The target is the flagellar protein FliT from Porticoccaceae.

Target sequence: MNREQIESRERRLEQVIALSQEMLDSADRGQWDEFVSLEQRRRPDMLACFDLPVSATEAPRVRAHIEQLMALNERLTTVLQTAREESARQFRNLQKGRSAVHAYASAG

Starting minibinder: SVREKYKKYIERLKKNPSKNPEVKEIEEKMIKVKEQAIKYLKFLEEFLELSRKNEKITGKPPFV

This is the structural model for those sequences.
């Protein structure tokens, strides 16, 4: 086995996991600029870490990393869905406030 | 686009799955990871658009 190739894939997987954890932390603090920056940093490793075929020798070693990433991605999806729903509710409330003021002024 | 790259990855693996059952299981998990990424990137784009619209109305950064 090529030690350099094994270490490179494992390093990319560990970095993706670490960035995913930092993204969840930033979302918990409401730091969405940081969240976006972390996602941009995560993208190349997300694309690259599985471009090469996984060998039968590597399969059991990467399983734990992949399962951990699946769990983190599920959590990230839920967090973003919630954030989107809250922003949509805020948008509707802001629009209702405008309409209510206009209707009140018209009615008199 | 990143989502199109994930979709192409998924298509490639589905067309030529590994014949080794242990590798095939990992490939299926990697497909699910990419599918998750497509979904959360869509939510992220929608969230950021709404945040910009709200900021335009309030004059304040989101989450203040």
């Amino acid at each position: 086995m090529n030690r350099e190739q094994i270490e490179s894939r494992e390093r990319r997987l560990e970095q993706v996991i670490a960035l995913s954890q930092e993204m969840l932390d930033s979302a918990d603090r409401g730091q969405w600029d940081e969240f976006v920056s972390l996602e941009q940093r995560r993208r190349p490793d997300m694309l690259a870490c599985f471009d090469l075929p996984v060998s039968a020798t590597e399969a059991p070693r990467v399983r734990a990393h992949i399962e951990q990433l699946m769990a983190l991605n599920e959590r990230l999806t839920t967090v973003l869905q919630t954030a989107r729903e809250e922003s949509a509710r805020q948008f509707r409330n802001l629009q209702k406030g405008r309409s209510a003021v206009h209707a009140y002024a018209s009615a008199g | 686009s990143v989502r199109e790259k994930y979709k192409k990855y998924i298509e490639r693996l589905k067309k030529n799955p590994s014949k080794n059952p242990e590798v095939k299981e990992i490939e299926e998990k990697m497909i699910k990871v990419k599918e998750q990424a497509i979904k959360y990137l869509k939510f992220l784009e929608e969230f950021l658009e709404l945040s910009r619209k709200n900021e335009k109305i309030t004059g304040k950064p989101p989450f203040v």

Nothing here was measured: every structure and every effect on binding is a computed prediction.

## Mutant 1: position 40

The first mutation was Y to F at position 40, in the binder's second helix. The tyrosine hydrogen-bonded to the target's E39 and R42 and also lay against T77 and L80.

Predicted binding went up over the starting design, and this mutant became the reference, the design on which further mutations were built. F40 gave up the hydrogen bonds but reached the target's M23, F35 and L76 while still touching E39 and L80. Without its hydroxyl, the ring probably settled more easily into this hydrophobic pocket.

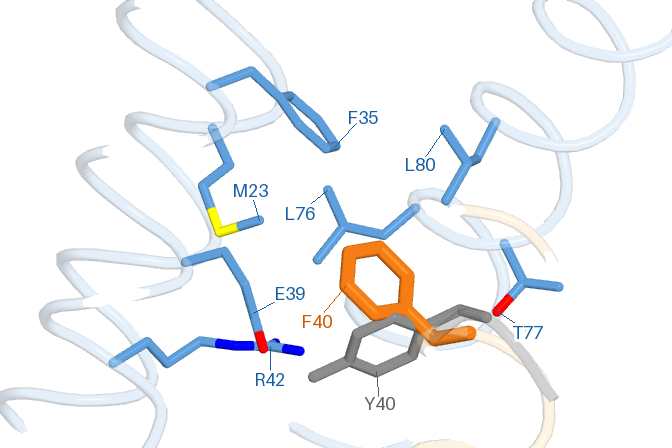
Y to F at binder position 40, with the old side chain gray, the new one orange, and target residues including M23, F35, E39 and L80 blue. Throughout, dashed lines are the polar contacts of just the one model drawn; the text counts only contacts that most of the models share.

## Mutant 2: positions 25, 40 and 50

This mutant combined E to D at position 25, F to L at 40 and L to E at 50. E25 formed a salt bridge with the target's R63, F40 sat in the pocket, and L50 touched the target's S87, A88 and F91.

The prediction placed it level with the reference, which stayed. D25 kept the bridge, L40 reached only L76 and L80, and E50 paired with the target's R84. The new salt bridge may have offset the lost packing.

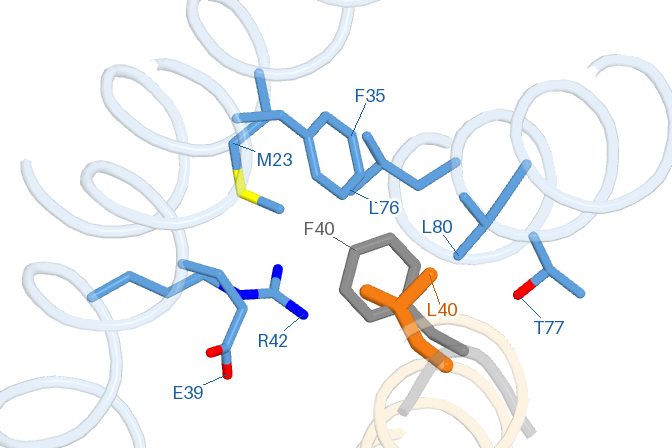
F to L at binder position 40, with target M23, F35, L76 and L80.

## Mutant 3: positions 12, 23 and 46

Next came R to H at position 12, V to Q at 23 and E to W at 46. On the target, R12 hydrogen-bonded to the backbone of D51, V23 touched A56, and E46 paired with R84.

The mutant was predicted to associate less readily than the reference. H12 had no lasting contact, Q23 shifted to the target's P53 and V54, and W46 lay against R84 without a salt bridge. Losing two polar interactions may have outweighed Q23's new backbone hydrogen bond.

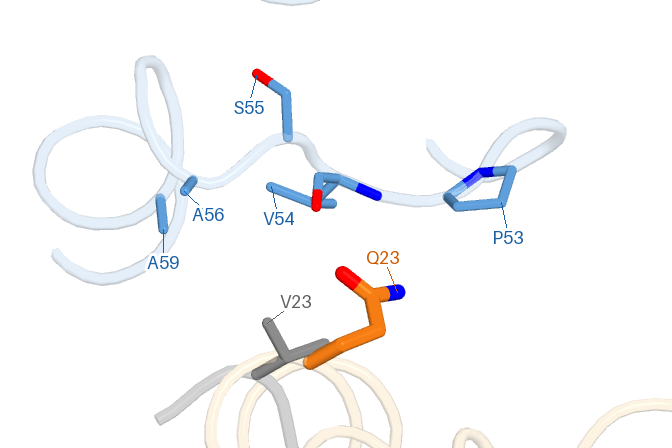
V to Q at binder position 23, beside target P53, V54 and A56.

## Mutant 4: positions 23, 25 and 44

Here the mutations were V to W at position 23, E to W at 25 and L to A at 44. The old residues met the target's A56, R63 and L80, respectively.

In silico, affinity fell far below that of the reference. W23 found no stable partner, W25 spread over the target's R63, I66 and E67 but lost the salt bridge, and A44 touched F35 instead of L80. Any of the three could have contributed, since each removed an existing interaction.

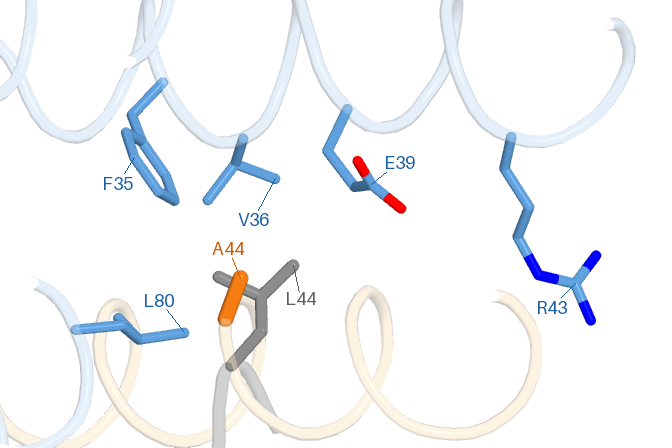
L to A at binder position 44, with target F35, V36 and L80.

## Mutant 5: positions 9, 25 and 30

This mutant carried Y to W at position 9, E to D at 25 and M to D at 30. Y9, in the first helix, touched the target's F50 and hydrogen-bonded to its backbone. E25 paired with R63, and M30 contacted F50, V54 and I66.

Computed affinity showed no real departure from the reference. W9 traded the hydrogen bond for contacts with the target's L47 and D51, D25 held its bridge, and D30 still touched F50 and I66. A charge beside hydrophobic residues is usually costly, and the contacts did not explain why it was tolerated.

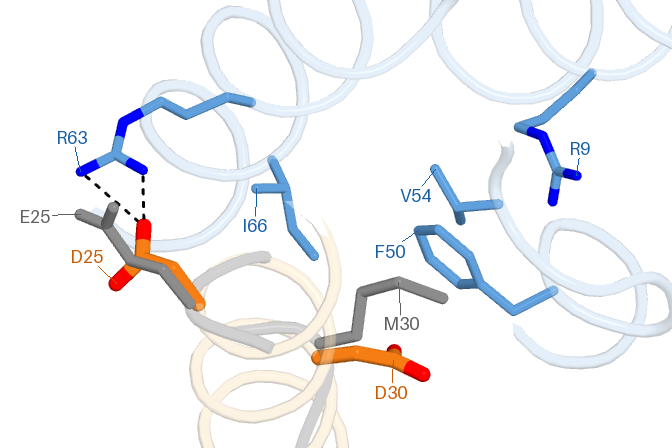
M to D at binder position 30 and E to D at 25, with target F50, V54, R63 and I66.

## Mutant 6: positions 26, 43 and 54

The mutations were I to V at position 26, F to I at 43 and N to V at 54. On the target, I26 touched V54, A59 and R63, and F43 covered T77, L80, Q81 and R84. N54 hydrogen-bonded to S87, Q90 and F91 and rested against L94.

Our model estimated that binding was essentially unchanged. V26 added the target's V62, I43 let go of T77, and the valine at 54 stayed against Q90, F91 and L94 without hydrogen bonds. Smaller hydrophobic side chains apparently covered enough of the same surface.

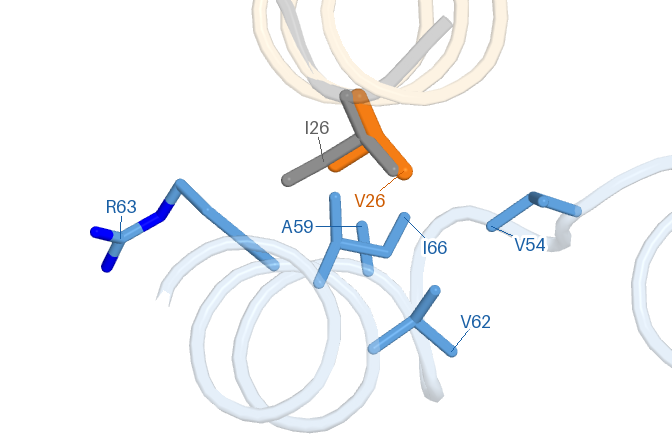
I to V at binder position 26, with target V54, A59, V62 and R63.

## Mutant 7: position 43

F to L at position 43 replaced the ring that lay across the target's T77, L80, Q81 and R84.

With this mutation on the binder, predicted binding was flat against the reference. L43 kept all those contacts except T77, suggesting that the ring was dispensable.

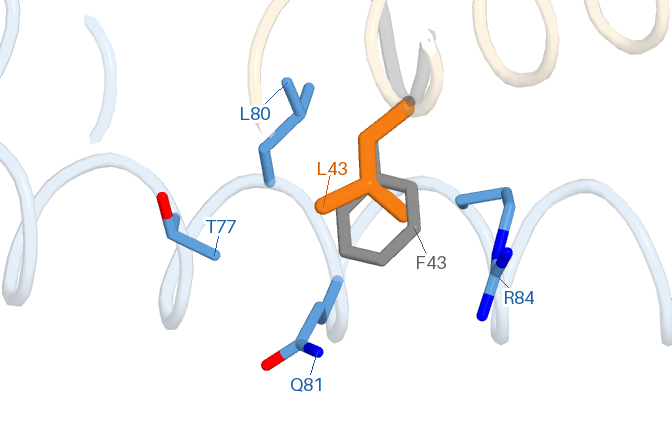
F to L at binder position 43, with target T77, L80, Q81 and R84.

## Mutant 8: position 41

L to Y at position 41 changed a residue that only grazed the target's E39 and R43.

The mutant came out level with the reference in predicted binding. Y41 hydrogen-bonded to E39, while the binder's K34 lost a hydrogen bond to the backbone of the target's M46. A bond at the rim competes with water and may have been worth little.

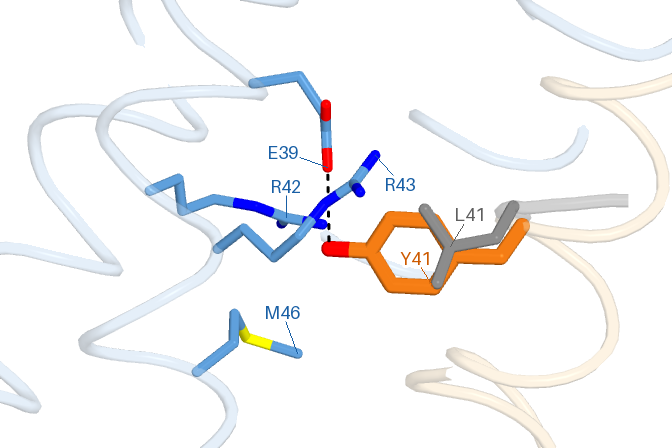
L to Y at binder position 41, near target E39, R42 and R43.

## Mutant 9: positions 23, 30 and 44

This mutant joined V to L at position 23, M to W at 30 and L to I at 44. On the target, V23 touched A56, M30 met F50, V54 and I66, and L44 rested on L80.

The pair was expected to associate less readily than with the reference. L23 moved to the target's V54, W30 left V54 and added C49 and L69, and I44 added F35, V36 and E39. The wider contacts did not account for the decline, though the tryptophan may have crowded its site. Like mutants 3 and 4, this one also lost the contact with A56.

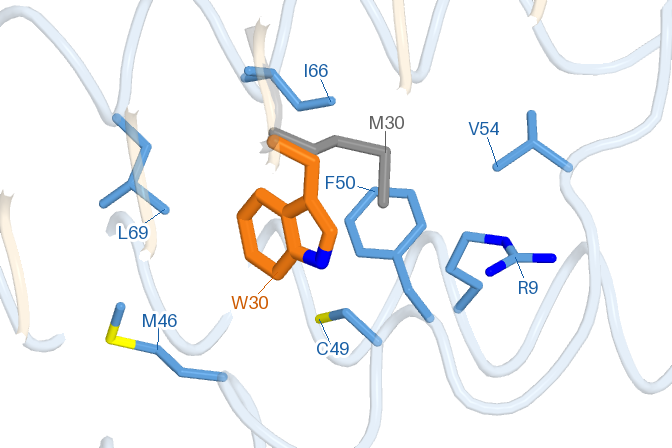
M to W at binder position 30, with target C49, F50, I66 and L69.

## Mutant 10: positions 29, 30 and 43

The mutations were K to R at position 29, M to I at 30 and F to M at 43. K29 paired with the target's E67 and touched I66 and M70, close to the like-charged R63. M30 met F50, V54 and I66, and F43 spanned T77, L80, Q81 and R84.

In silico, affinity was on par with the reference. R29 kept the salt bridge, I30 lost only V54, and M43 retained the ring's partners. Each swap largely preserved the charge or hydrophobicity of its position, which probably explains the tie.

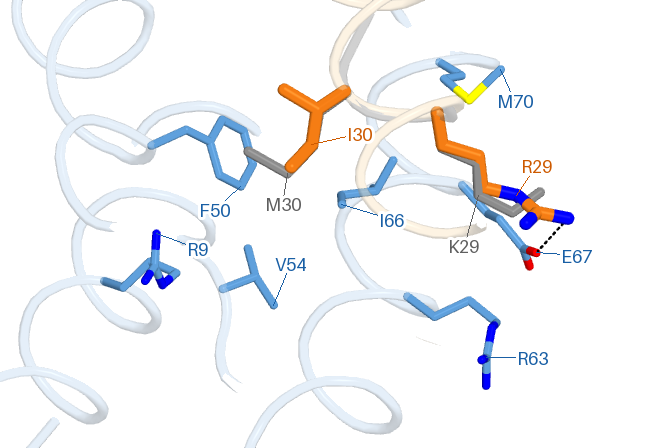
K to R at binder position 29 and M to I at 30, with target F50, R63, I66 and E67.

## Mutant 11: positions 27, 37 and 43

Here E to D at position 27 came with A to L at 37 and F to I at 43. E27 had no consistent target contact, A37 just brushed the target's M46, and F43 covered the patch around L80.

Predicted affinity did not depart from the reference. D27 skimmed the target's V54, L37 settled against M46, and I43 again lost T77. These small gains and losses seemed to count for little.

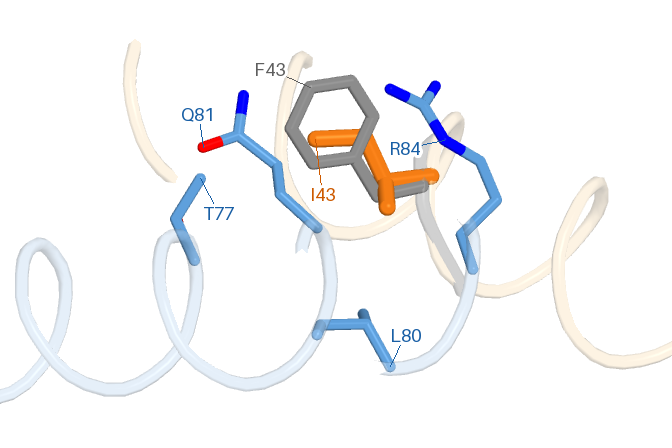
F to I at binder position 43, with target T77, L80, Q81 and R84.

## Mutant 12: position 53

K to L at position 53 replaced a lysine that leaned on the target's F91.

Our model estimated no appreciable change in binding. L53 touched the same ring, so the lysine's hydrocarbon stem had probably been doing the same job.

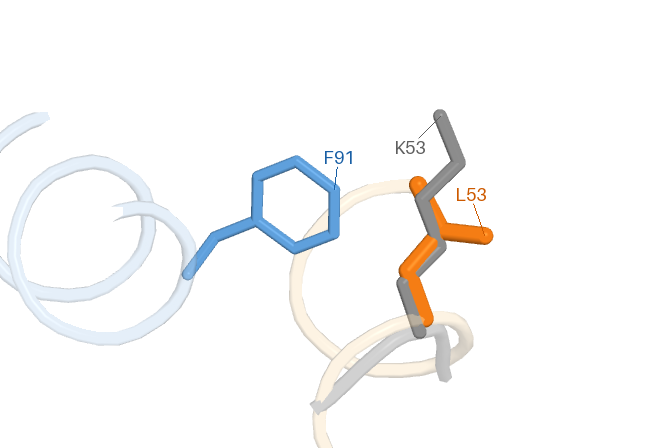
K to L at binder position 53, beside target F91.

## Mutant 13: position 26

I to V at position 26 was now tried alone. The isoleucine touched the target's V54, A59 and R63.

Predicted binding stayed flat relative to the reference. V26 kept those contacts and added V62, while the binder's E22 came against the target's A59 and P60. Minor repacking seemed to absorb the loss of a methyl group.

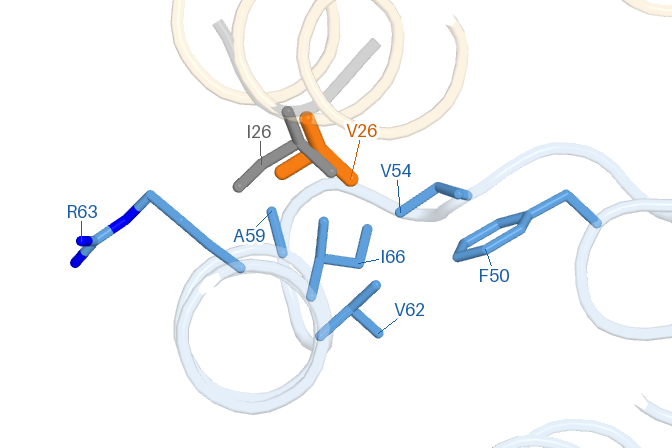
I to V at binder position 26, among target V54, A59, V62 and R63.

## Mutant 14: position 43

F to E at position 43 put a charge where the ring had met the target's T77, L80, Q81 and R84.

The calculation placed this mutant alongside the reference. E43 still touched L80, hydrogen-bonded to Q81 and formed a salt bridge with R84. On this partly polar surface, those interactions may have stood in for the ring's packing.

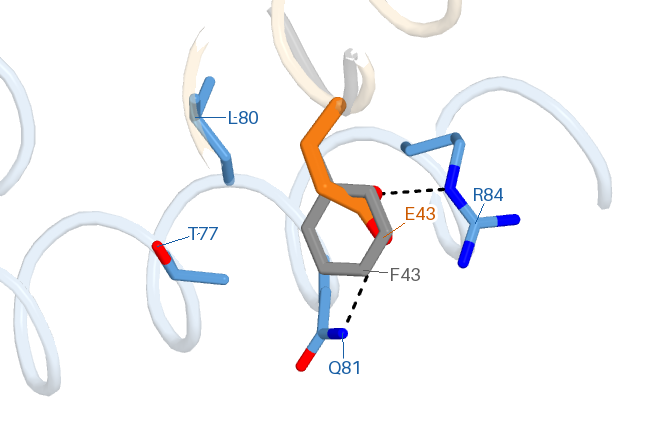
F to E at binder position 43, with target L80, Q81 and R84.

## Mutant 15: positions 9, 47 and 50

This mutant combined Y to W at position 9, F to V at 47 and L to M at 50. On the target, Y9 met F50, F47 touched W32, L80, A83 and R84, and L50 contacted S87, A88 and F91.

It was predicted to associate with FliT less readily than the reference. W9 and M50 kept the old contacts, but V47 no longer reached W32 or L80. The missing ring was the likeliest cause, although that mutation was never tested alone.

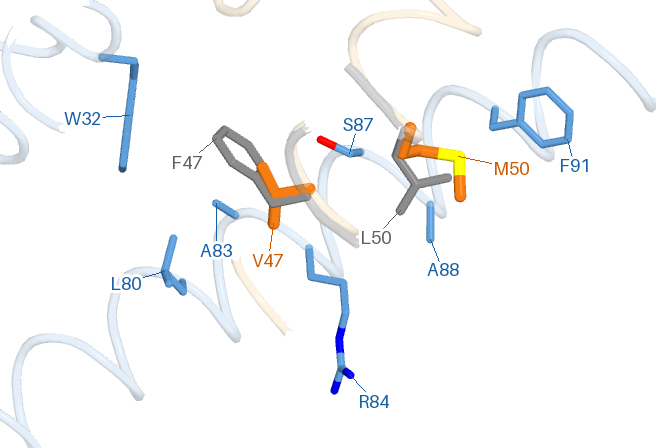
F to V at binder position 47 and L to M at 50, with target W32, L80, A83 and F91.

## Mutant 16: positions 5, 33 and 43

Three aromatics went in: K to F at position 5, V to F at 33 and F to W at 43. On the target, K5 touched L47, V33 sat against F50, L69 and M70, and F43 lay over the L80 patch.

In silico, affinity declined relative to the reference. F5 and W43 kept the same partners, while F33 also reached the target's M46 and N73. The binder's Q36 lost its contacts with M70 and N73, including a backbone hydrogen bond, so the larger residue at 33 may have displaced it.

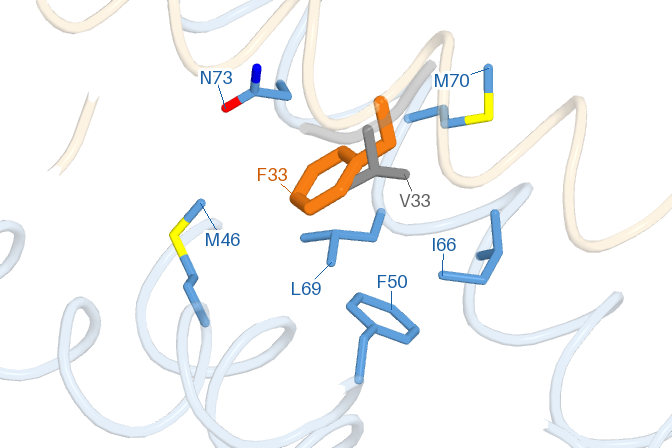
V to F at binder position 33, with target M46, F50, M70 and N73.

## Mutant 17: positions 2, 43 and 54

The mutations were V to T at position 2, F to T at 43 and N to K at 54. V2 touched the target's R43 and L47, and F43 covered the L80 patch. N54 hydrogen-bonded to Q90 and to the backbone of S87 and F91.

Computed affinity improved, and this mutant became the new reference. T2 kept its contacts, T43 lost only T77, and K54 hydrogen-bonded to S87 and Q90 while lying along F91 and L94. The binder's E22 also gained a salt bridge with the target's R63. Lysine's long stem and polar tip may have suited its mixed site, but no mutation could be credited individually.

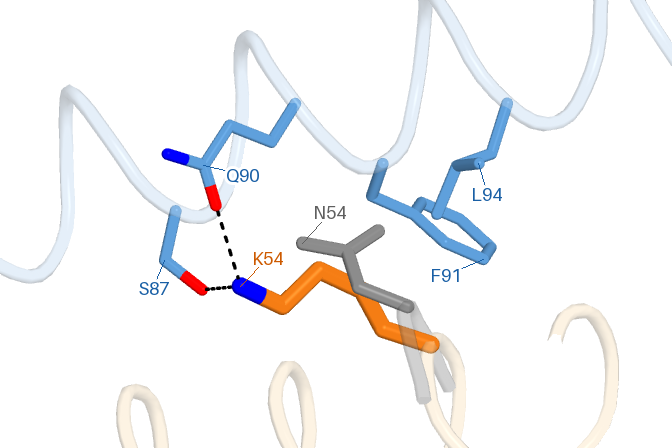
N to K at binder position 54, with target S87, Q90, F91 and L94.

## Mutant 18: positions 22, 50 and 54

This mutant carried E to K at position 22, L to T at 50 and K to E at 54. On the target, E22 touched A59 and paired with R63, L50 met S87, A88 and F91, and K54 engaged S87, Q90, F91 and L94.

Our model estimated that binding dropped sharply from the reference. K22 lost steady contact, T50 made only a hydrogen bond to R84, and E54 kept just S87 and F91. Reversing the charge near R63 while thinning the contacts around F91 probably cost more than the new bond returned.

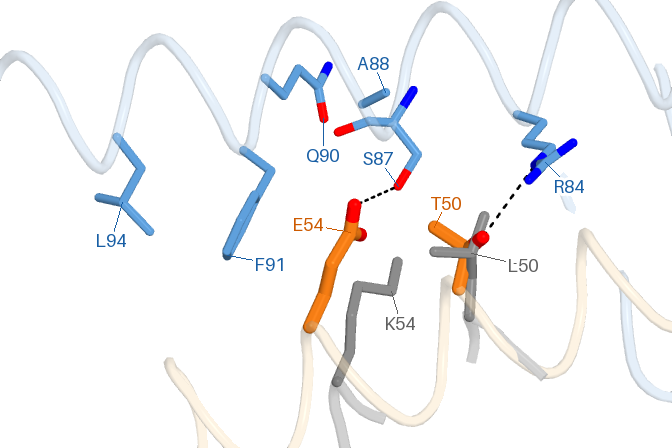
K to E at binder position 54 and L to T at 50, with target R84, S87, Q90 and F91.

## What FliT wants from a binder

The best design was mutant 17, with a confidently predicted interface. It carried Y to F at position 40, V to T at 2, F to T at 43 and N to K at 54.

Final sequence: STREKYKKYIERLKKNPSKNPEVKEIEEKMIKVKEQAIKFLKTLEEFLELSRKKEKITGKPPFV

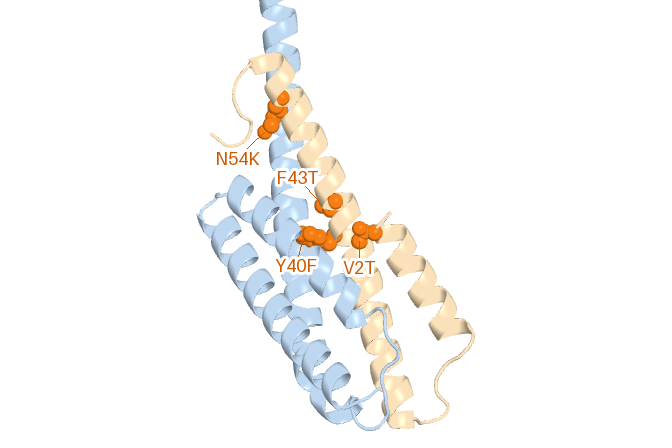
The final complex, with FliT pale blue, the binder pale orange and the side chains that differ from the start as orange spheres.

The binder's second helix carried most of the interface. The predictions favored phenylalanine over tyrosine at 40, in the pocket formed by the target's M23, F35, L76 and L80, and this was the only gain traced to one mutation. Evidence from combined mutations also favored a ring at 47 against W32, valine at 23 and 33, leucine at 44, and lysine at 54 beside Q90 and F91.

Charges in the favored design complemented the target: acidic residues at binder positions 22 and 25 faced R63, a basic one at 29 faced E67, and an acidic one at 46 faced R84. Position 43 accepted hydrophobic, polar and acidic side chains, and the single mutations at 26, 41 and 53 made little predicted difference.

The predictions argued against larger residues at 23, bulky aromatics at 30 and 33, small ones at 44 and 47, and charge reversals at 22 and 54, though each was seen only alongside other mutations. Touching more of FliT did not by itself improve predicted binding.